Target (terminase small subunit from Eubacteriales): MANKRLNVTRREFSDSYRRHYRLYKNTIGDSKTRRLILFYSVECGLKSLIMKNTGNDTYEKLEKYCKGHGKGELVGHNIKEMLKEVNPRNAFVLKNIELKGSGGSVEPKKFNEMWRYGVAVADAREEEKAEYTLAKIAEWLNTRL

Starting nanobody (VHH): DVQLVESGGGLVQAGGSLRLSCAASGFTLSKYSMYWGRQAPGKGREWVSDIFRDGDDTYYASSVKGRFTISRDNAKNTLYLQMNNLKPEDTALYYCVKMFGGLTGDRSIVWGQGTQVTVSS

Predicted starting complex, target first:
Amino acid sequence: MANKRLNVTRREFSDSYRRHYRLYKNTIGDSKTRRLILFYSVECGLKSLIMKNTGNDTYEKLEKYCKGHGKGELVGHNIKEMLKEVNPRNAFVLKNIELKGSGGSVEPKKFNEMWRYGVAVADAREEEKAEYTLAKIAEWLNTRL
Amino acid sequence: DVQLVESGGGLVQAGGSLRLSCAASGFTLSKYSMYWGRQAPGKGREWVSDIFRDGDDTYYASSVKGRFTISRDNAKNTLYLQMNNLKPEDTALYYCVKMFGGLTGDRSIVWGQGTQVTVSS
């Protein structure tokens, strides 16, 4: 028997995108937390747009659709793959971010972990560029949802 | 008062060129990331090109790459979009957008009203 998980609706995802984006714009200070909020706003908005485009009005239906089409990345945190799905011309560029010292780099699908834990990055400007791109995506989502 | 005023649109034949301007007032343009967007009749808004604060990174939508060039003149506090080899599908209302500045934490977003570009075949 599988664990019960939340069967979020398309509207609940879009409402969460709007709520998190409004909170992001109103959050002063703590750049890591503000960016984490923005990440989840964009993730919710992208999932809602994918659900809208595929005609799947609940997350369970979307998961079944994705499994049947080899698109499992669309139901996780891989916002880069979600962007490719809804914006195939790749109008938004999210680059890996190098960590301080010998820590390697972080892919966009793990930016939520990077900001959740406050991991030090090599160049703070790259976090700014990622935040800028995520905010641009959030503005674009408002024109599609 | 933050304002963005676009100009330089008009009617042009396919293959022609136009240069759009976005005059900024109420802020120092070079401290903010900026972009050009467009909206064709009956279509959603489309991102066209952006320039990161300080002017060292630029990006373009694939549909305009190689034909359009974003730039700015800090002395005039003005953003530009040079559009070459224009096609009928470039017909749209073009607008500039102020995003946020890195050091200030200012996340306010301001939109210009736009300038119409019409490309005839």
């Amino acid at each position: 028997m599988a664990n019960k998980r939340l069967n979020v609706t398309r509207r609940e995802f879009s409402d969460s995108y709007r709520r998190h984006y409004r909170l992001y714009k109103n959050t002063i200070g703590d750049s890591k937390t503000r960016r984490l909020i923005l990440f989840y706003s964009v993730e919710c908005g992208l999932k809602s747009l994918i659900m809208k485009n595929t005609g799947n009005d609940t997350y369970e239906k979307l998961e079944k659709y994705c499994k049947g089409h080899g698109k499992g990345e669309l139901v996780g945190h891989n916002i880069k793959e979600m962007l490719k799905e809804v914006n195939p011309r790749n109008a938004f560029v999210l680059k890996n971010i190098e960590l301080k010292g010998s820590g390697g780099s972080v892919e966009p699908k793990k930016f939520n972990e990077m900001w959740r834990y406050g991991v030090a990055v090599a160049d703070a400007r790259e976090e700014e560029k990622a935040e800028y791109t995520l905010a641009k995506i959030a503005e674009w989502l408002n024109t599609r949802l | 008062d933050v304002q963005l005023v676009e100009s330089g649109g008009g009617l042009v034949q396919a293959g022609g060129s136009l240069r759009l301007s976005c005059a900024a007032s109420g802020f120092t343009l070079s401290k903010y990331s900026m972009y050009w967007g467009r909206q064709a009749p009956g279509k959603g808004r489309e991102w066209v090109s952006d320039i990161f604060r300080d002017g060292d990174d630029t990006y373009y939508a694939s549909s305009v790459k190689g034909r359009f060039t974003i730039s700015r003149d800090n002395a005039k506090n003005t953003l530009y979009l040079q559009m070459n080899n224009l096609k009928p599908e470039d017909t749209a209302l073009y607008y500039c957008v102020k995003m946020f500045g890195g050091l200030t934490g200012d996340r306010s977003i301001v939109w210009g009203q736009g300038t119409q570009v019409t490309v005839s075949s």

The site was largely helical. The binder's three complementarity-determining regions (CDRs) gathered around target Tyr132 and Ala135, which were flanked by the charged Arg125, Glu128, Lys129, Glu131, Lys136 and Glu139. CDR3 also reached target Tyr24, Thr27 and Arg34. Residues were numbered sequentially along each chain, not by an antibody scheme. All structures and changes in binding were computational predictions, not experimental observations.

## Design 1

Two binder substitutions were combined: aspartate 50 to glycine in CDR2 and arginine 107 to lysine in CDR3. Asp50 had hydrogen-bonded to target Tyr132 and formed a salt bridge with Lys136, while Arg107 had contacted target Tyr24, Thr27 and Arg34. The design was expected to be a far weaker binder than the starting sequence, which remained the baseline. No reliable pose emerged, and the two effects could not be separated.

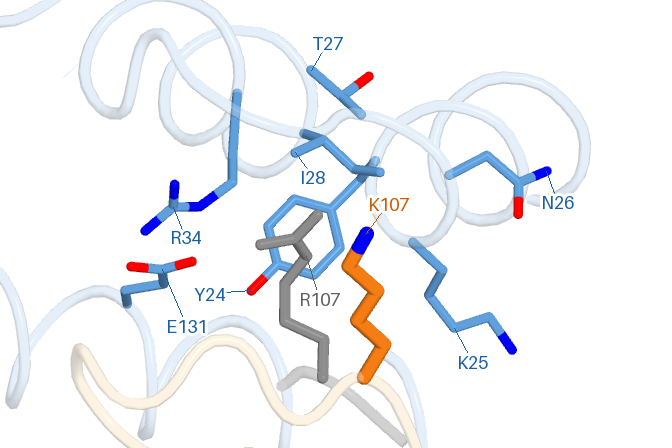
Arginine 107 (gray) to lysine (orange), overlaid on the earlier pose, with target residues including Tyr24, Arg34 and Glu131 in blue. Each close-up shows one of several predicted models, with close polar atoms joined by dashes; the discussion ignores those that don't recur across predictions.

## Design 2

Leucine 103 to proline altered a CDR3 residue that had only grazed target Glu128. This design was expected to be a stronger binder and became the baseline. The Pro103 backbone hydrogen-bonded to target Arg34, binder Arg107 gained a salt bridge with target Glu131, and binder Phe100 traded target Tyr132 for Tyr24, although some other packing was lost. Proline restricts the backbone and may have favored a loop shape suited to the site.

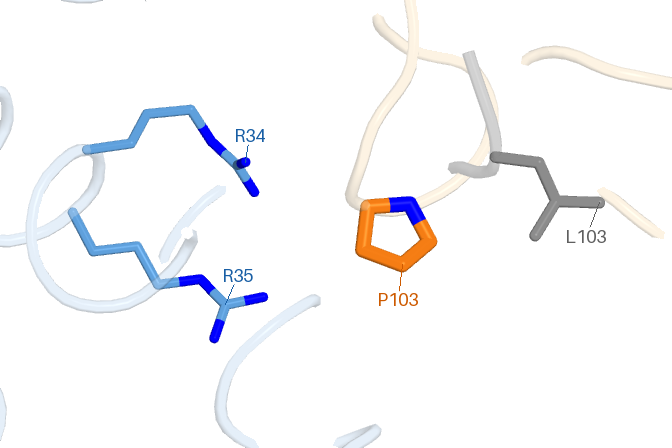
Leucine 103 to proline near target Arg34 and Arg35, with the old binder overlaid on the new pose.

## Design 3

Aspartate 50 to tyrosine replaced the CDR2 partner of target Tyr132 and Lys136. A far weaker binder was expected, and it could not be placed with confidence. The bulky, neutral ring probably crowded the site while giving up the salt bridge.

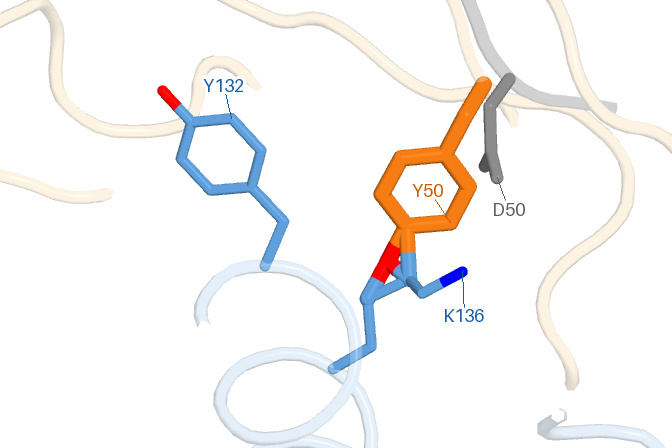
Aspartate 50 to tyrosine beside target Tyr132 and Lys136.

## Design 4

Aspartate 50 to tyrosine, facing target Tyr132 and Lys136, was paired with threonine 104 to glutamate, at a CDR3 position that had brushed target Gly29. The combination was expected to be a much weaker binder than the baseline and had no dependable pose. Tyr50 alone could have accounted for this, so little was learned about Glu104.

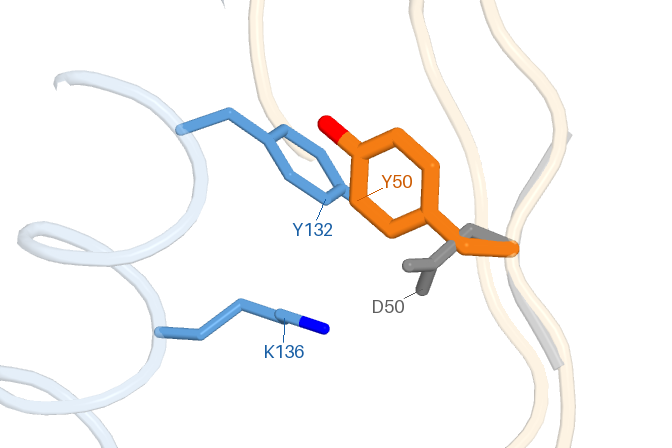
Aspartate 50 to tyrosine, overlaid on the earlier pose, with target Tyr132 and Lys136.

## Design 5

The substitution was arginine 107 to asparagine. In the baseline, this CDR3 arginine lay against target Tyr24, Lys25 and Arg34 and paired with Glu131. The result was expected to be a far weaker binder, and its placement was uncertain. Asparagine, short and neutral, presumably supplied neither the reach nor the charge.

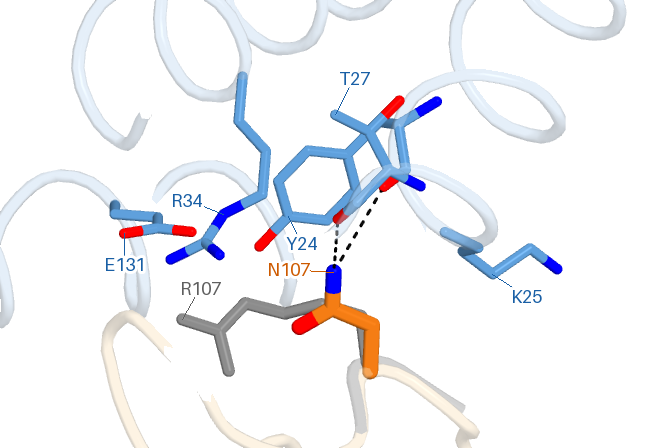
Arginine 107 to asparagine among target Tyr24, Lys25, Arg34 and Glu131.

## Design 6

Arginine 107 to aspartate reversed a binder charge lying near both the positive Arg34 and the negative Glu131 of the target. The expectation was a much weaker binder, with no credible pose. Any attraction to Arg34 apparently failed to make up for a shorter side chain that could no longer pair with Glu131.

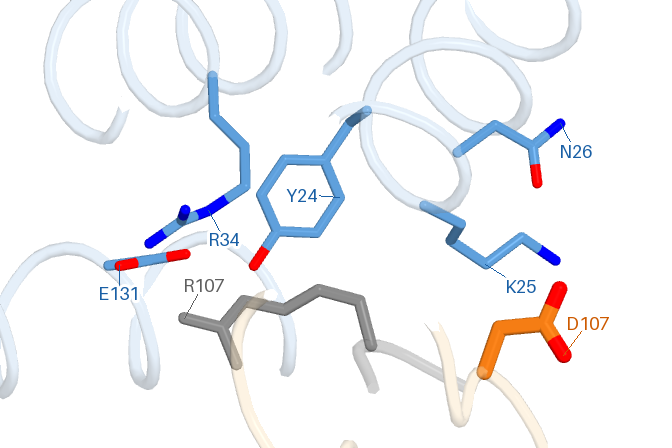
Arginine 107 to aspartate near target Tyr24, Lys25, Arg34 and Glu131.

## Design 7

Methionine 99 to serine accompanied arginine 107 to tryptophan in CDR3. Met99 had rested on target Tyr132, Ala135 and Lys136, and Arg107 had bridged to target Glu131. Together they were expected to give a far weaker binder. No trustworthy complex resulted; lost nonpolar packing, lost charge or both may have been responsible.

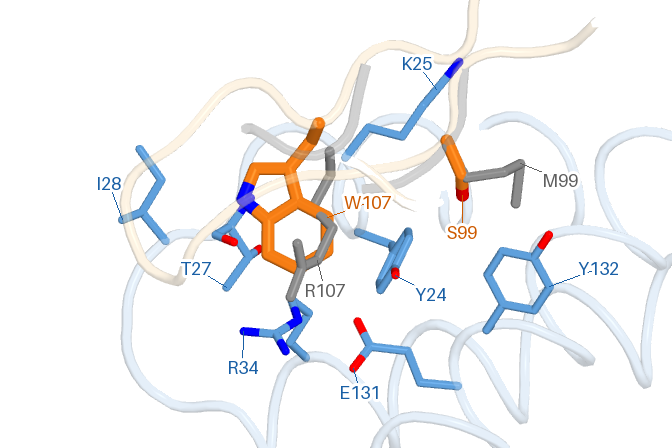
Arginine 107 to tryptophan and methionine 99 to serine, overlaid on the earlier pose, with target Tyr24, Arg34, Glu131 and Tyr132.

## Design 8

Serine 33 to asparagine in CDR1 was combined with phenylalanine 52 to isoleucine in CDR2. Both original residues had touched target Tyr132, and Phe52 also target Lys129. This design was expected to be a weaker binder. Both replacements still met Tyr132, but Ile52 missed Lys129, and binder Met99 lost target Lys136. Removing the broad aromatic face was a plausible cause, though it was not tested alone.

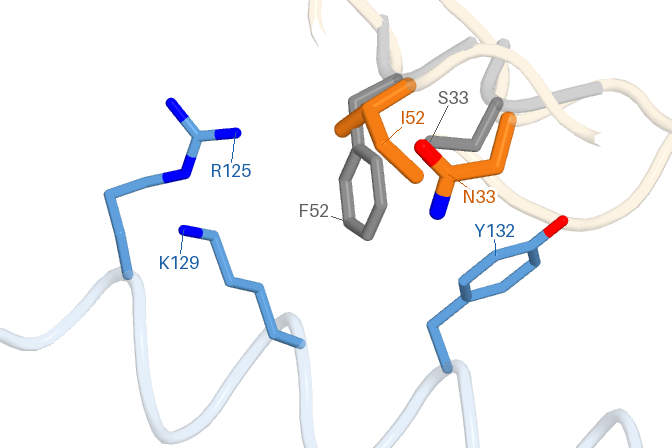
Phenylalanine 52 to isoleucine and serine 33 to asparagine, with target Arg125, Lys129 and Tyr132.

## Design 9

Serine 33 to asparagine, beside target Tyr132, was combined with phenylalanine 100 to isoleucine, whose CDR3 ring had contacted target Tyr24 and Ala135. A stronger binder was expected, and both substitutions entered the baseline. Asn33 stayed on target Tyr132, while Ile100 settled against target Glu131 and Tyr132. Binder Phe52 and Met99 gained contacts with target Glu128 and Glu139, respectively. The smaller, branched side chain may have let the binder sit closer to the helix, but neither substitution could be credited separately.

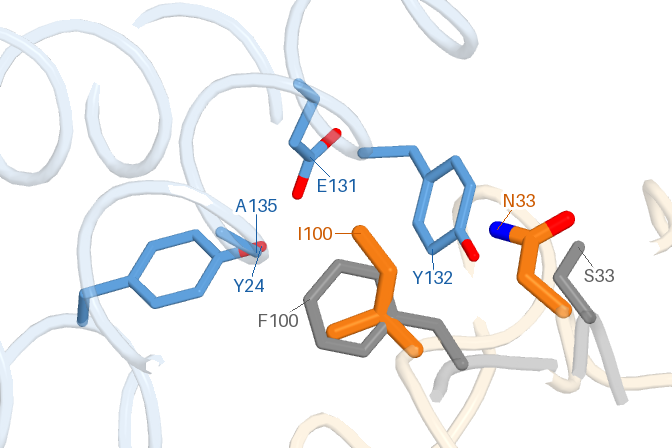
Phenylalanine 100 to isoleucine and serine 33 to asparagine, with target Tyr24, Glu131, Tyr132 and Ala135.

## Design 10

Arginine 107 to tyrosine put a ring where the binder had met target Tyr24, Lys25, Arg34 and Glu131. Relative to the new baseline, it was expected to be a far weaker binder. Tyr107 touched and hydrogen-bonded to target Arg34 but lost the other three partners, and binder Pro103 lost its own bond to Arg34. The new hydrogen bond seemed a poor exchange for the salt bridge and wider packing.

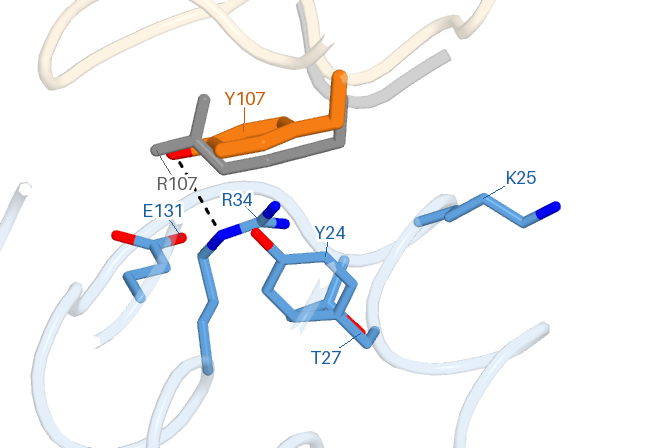
Arginine 107 to tyrosine with target Tyr24, Lys25, Arg34 and Glu131.

## Design 11

Aspartate 56 to serine changed a CDR2 residue that had no consistent target contact in the baseline. The design was expected to bind about equally well and was not retained. Ser56 only skimmed target Lys129, consistent with a peripheral position. A hydrogen bond from binder framework residue Trp111 to target Glu139 disappeared without evident cost.

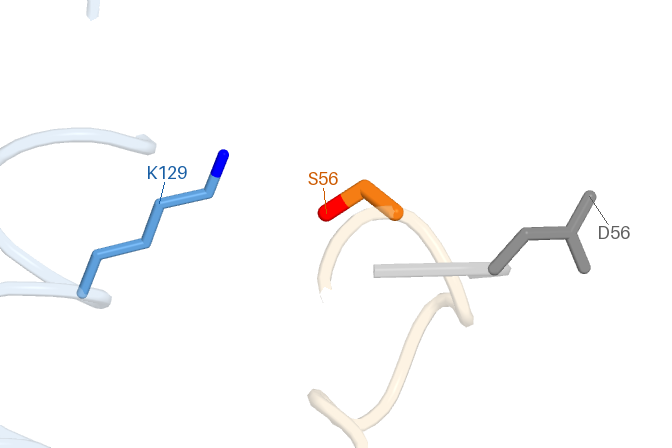
Aspartate 56 to serine near target Lys129, with the old binder overlaid on the new pose.

## Design 12

Arginine 107 to leucine placed a nonpolar side chain at the binder's contact with target Tyr24, Lys25, Arg34 and Glu131. A much weaker binder was expected, and no pose was well supported. Hydrophobicity alone appeared insufficient in these charged surroundings.

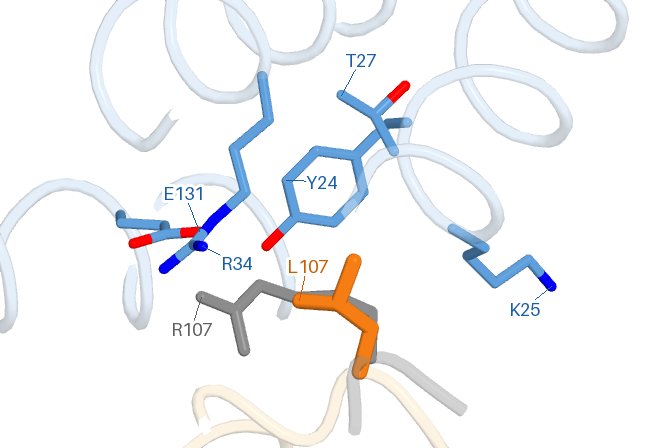
Arginine 107 to leucine among target Tyr24, Lys25, Arg34 and Glu131.

## Design 13

Isoleucine 109 to alanine shortened a CDR3 side chain that had leaned on target Glu139. This was expected to produce a far weaker binder, whose position could not be established. The single contact did not explain so large an effect; the isoleucine may also have supported the loop.

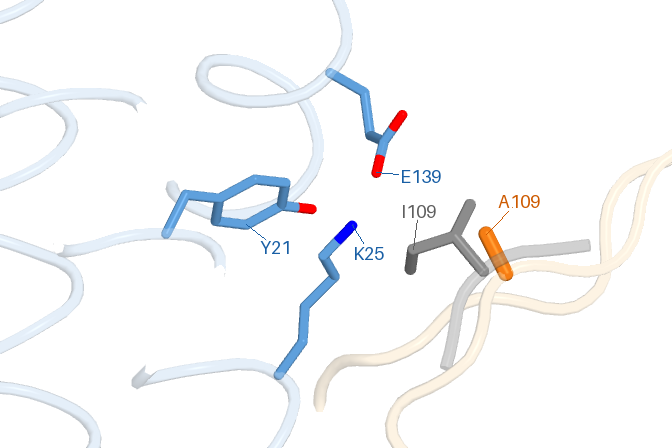
Isoleucine 109 to alanine with target Tyr21, Lys25 and Glu139.

## Design 14

Arginine 107 to glutamine exchanged the binder's salt-bridge partner for target Glu131 for a fairly long, neutral amide. The design was expected to be a weaker binder. Gln107 hydrogen-bonded to target Tyr24 and stayed against Lys25 and Arg34, but the salt bridge was gone, as were the contacts of binder Met99 and Trp111 with target Glu139. Its length and polarity may explain why it cost less than the other replacements here.

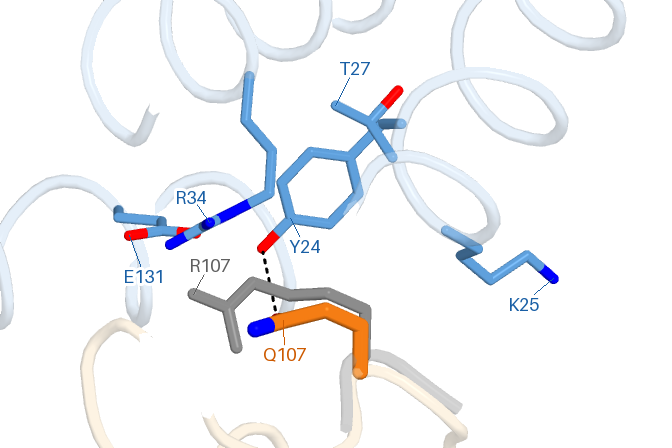
Arginine 107 to glutamine beside target Tyr24, Lys25, Arg34 and Glu131.

## Design 15

Aspartate 57 to glutamate lengthened a CDR2 acid that had paired with target Lys129. Predicted binding was essentially unchanged, and the baseline stood. Glu57 formed the same salt bridge, suggesting that the flexible lysine accommodated either length.

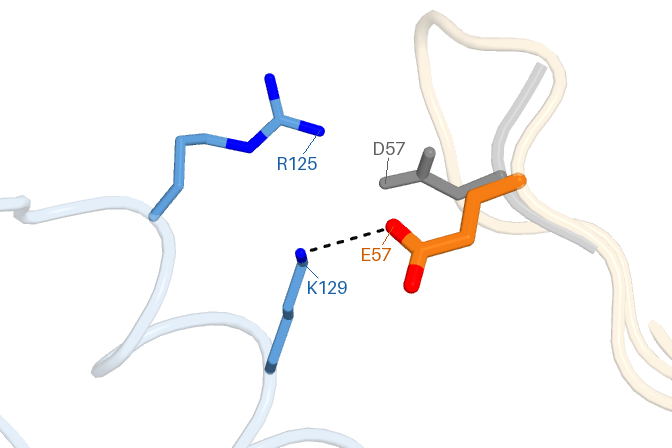
Aspartate 57 to glutamate near target Arg125 and Lys129.

## Design 16

Phenylalanine 52 to tryptophan enlarged the CDR2 ring lying across target Arg125, Glu128 and Lys129. A comparable binder was expected, so Phe52 was kept. Trp52 covered target Glu128, Lys129 and Tyr132, apparently shifting the aromatic contact without improving it.

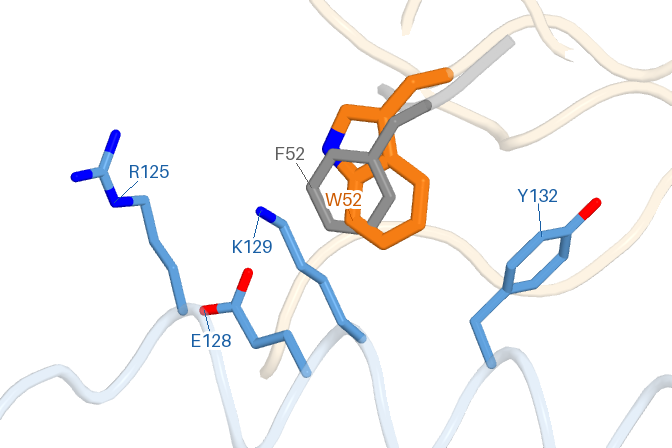
Phenylalanine 52 to tryptophan with target Arg125, Glu128, Lys129 and Tyr132.

## Design 17

Arginine 53 to tyrosine replaced a CDR2 residue that had formed a salt bridge with target Glu128. Expected to be a stronger binder, this design became the baseline. Tyr53 both hydrogen-bonded to Glu128 and lay against it, and binder Ile100 gained contact with target Tyr24. The ring probably added packing while preserving a polar link, and removing a positive charge near target Arg125 may have helped.

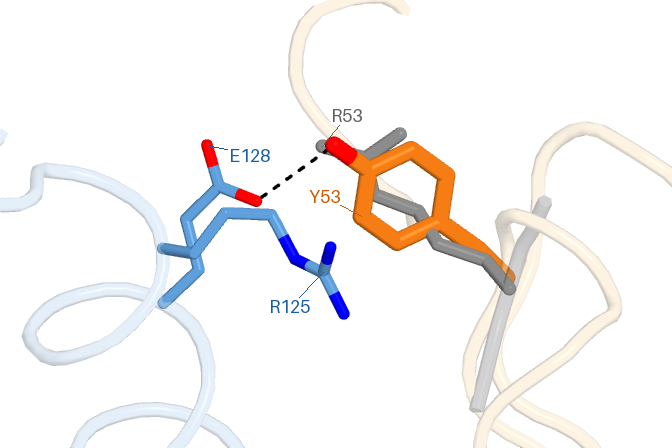
Arginine 53 to tyrosine beside target Arg125 and Glu128.

## Design 18

Tyrosine 53 to aspartate put a small acid where the binder's ring had engaged target Glu128. The expected result was a far weaker binder, with no reliable pose, and Tyr53 was retained. Repulsion between the two carboxylates and loss of packing were likely reasons.

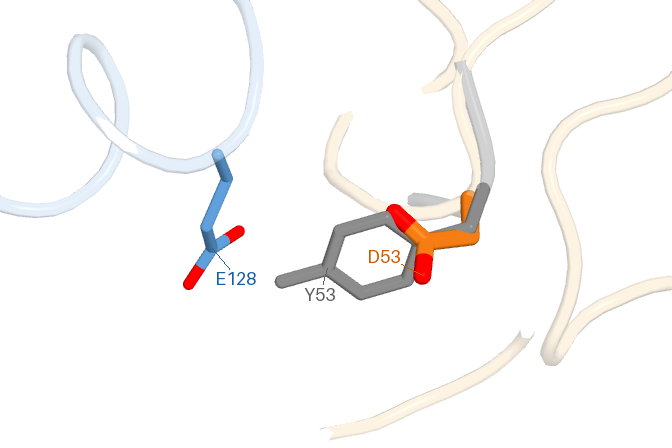
Tyrosine 53 to aspartate, overlaid on the earlier pose, with target Glu128.

## Best design and preferences of the site

Design 17 was the best overall: DVQLVESGGGLVQAGGSLRLSCAASGFTLSKYNMYWGRQAPGKGREWVSDIFYDGDDTYYASSVKGRFTISRDNAKNTLYLQMNNLKPEDTALYYCVKMIGGPTGDRSIVWGQGTQVTVSS

It carried serine 33 to asparagine, arginine 53 to tyrosine, phenylalanine 100 to isoleucine and leucine 103 to proline. It was expected to be a far stronger binder than the starting nanobody, although its interface was modelled with only moderate confidence.

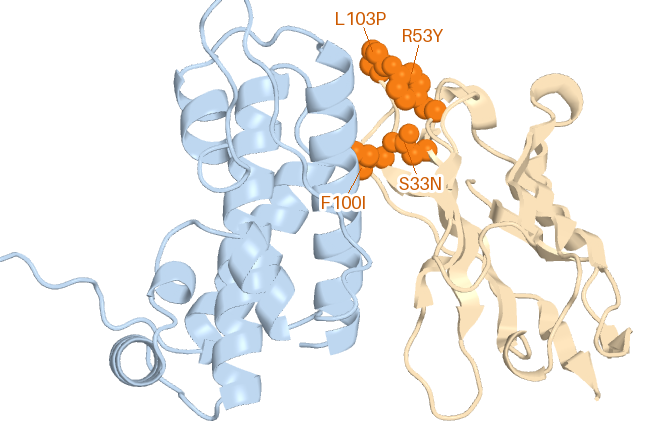
The whole final complex, with the target in pale blue, the binder in pale orange and the side chains that differ from the start as orange spheres.

The predictions favored keeping binder Asp50 against target Tyr132 and Lys136, binder Arg107 between target Tyr24 and Glu131, and the bulk of binder Ile109 beside target Glu139. In CDR2, they favored tyrosine at 53 facing target Glu128, and accepted phenylalanine or tryptophan at 52, either acid at 57 and serine at 56. In CDR3, they favored proline at 103, perhaps for loop shape, since its bond to target Arg34 was not among the final contacts. Binder Ile100 and Asn33 were favored as a pair, joining Met99 around target Tyr132.

The predictions disfavored tyrosine at binder position 50, aspartate at 53, alanine at 109 and every replacement tried at 107, where a long, positively charged arginine was preferred despite the like charge of target Arg34 nearby.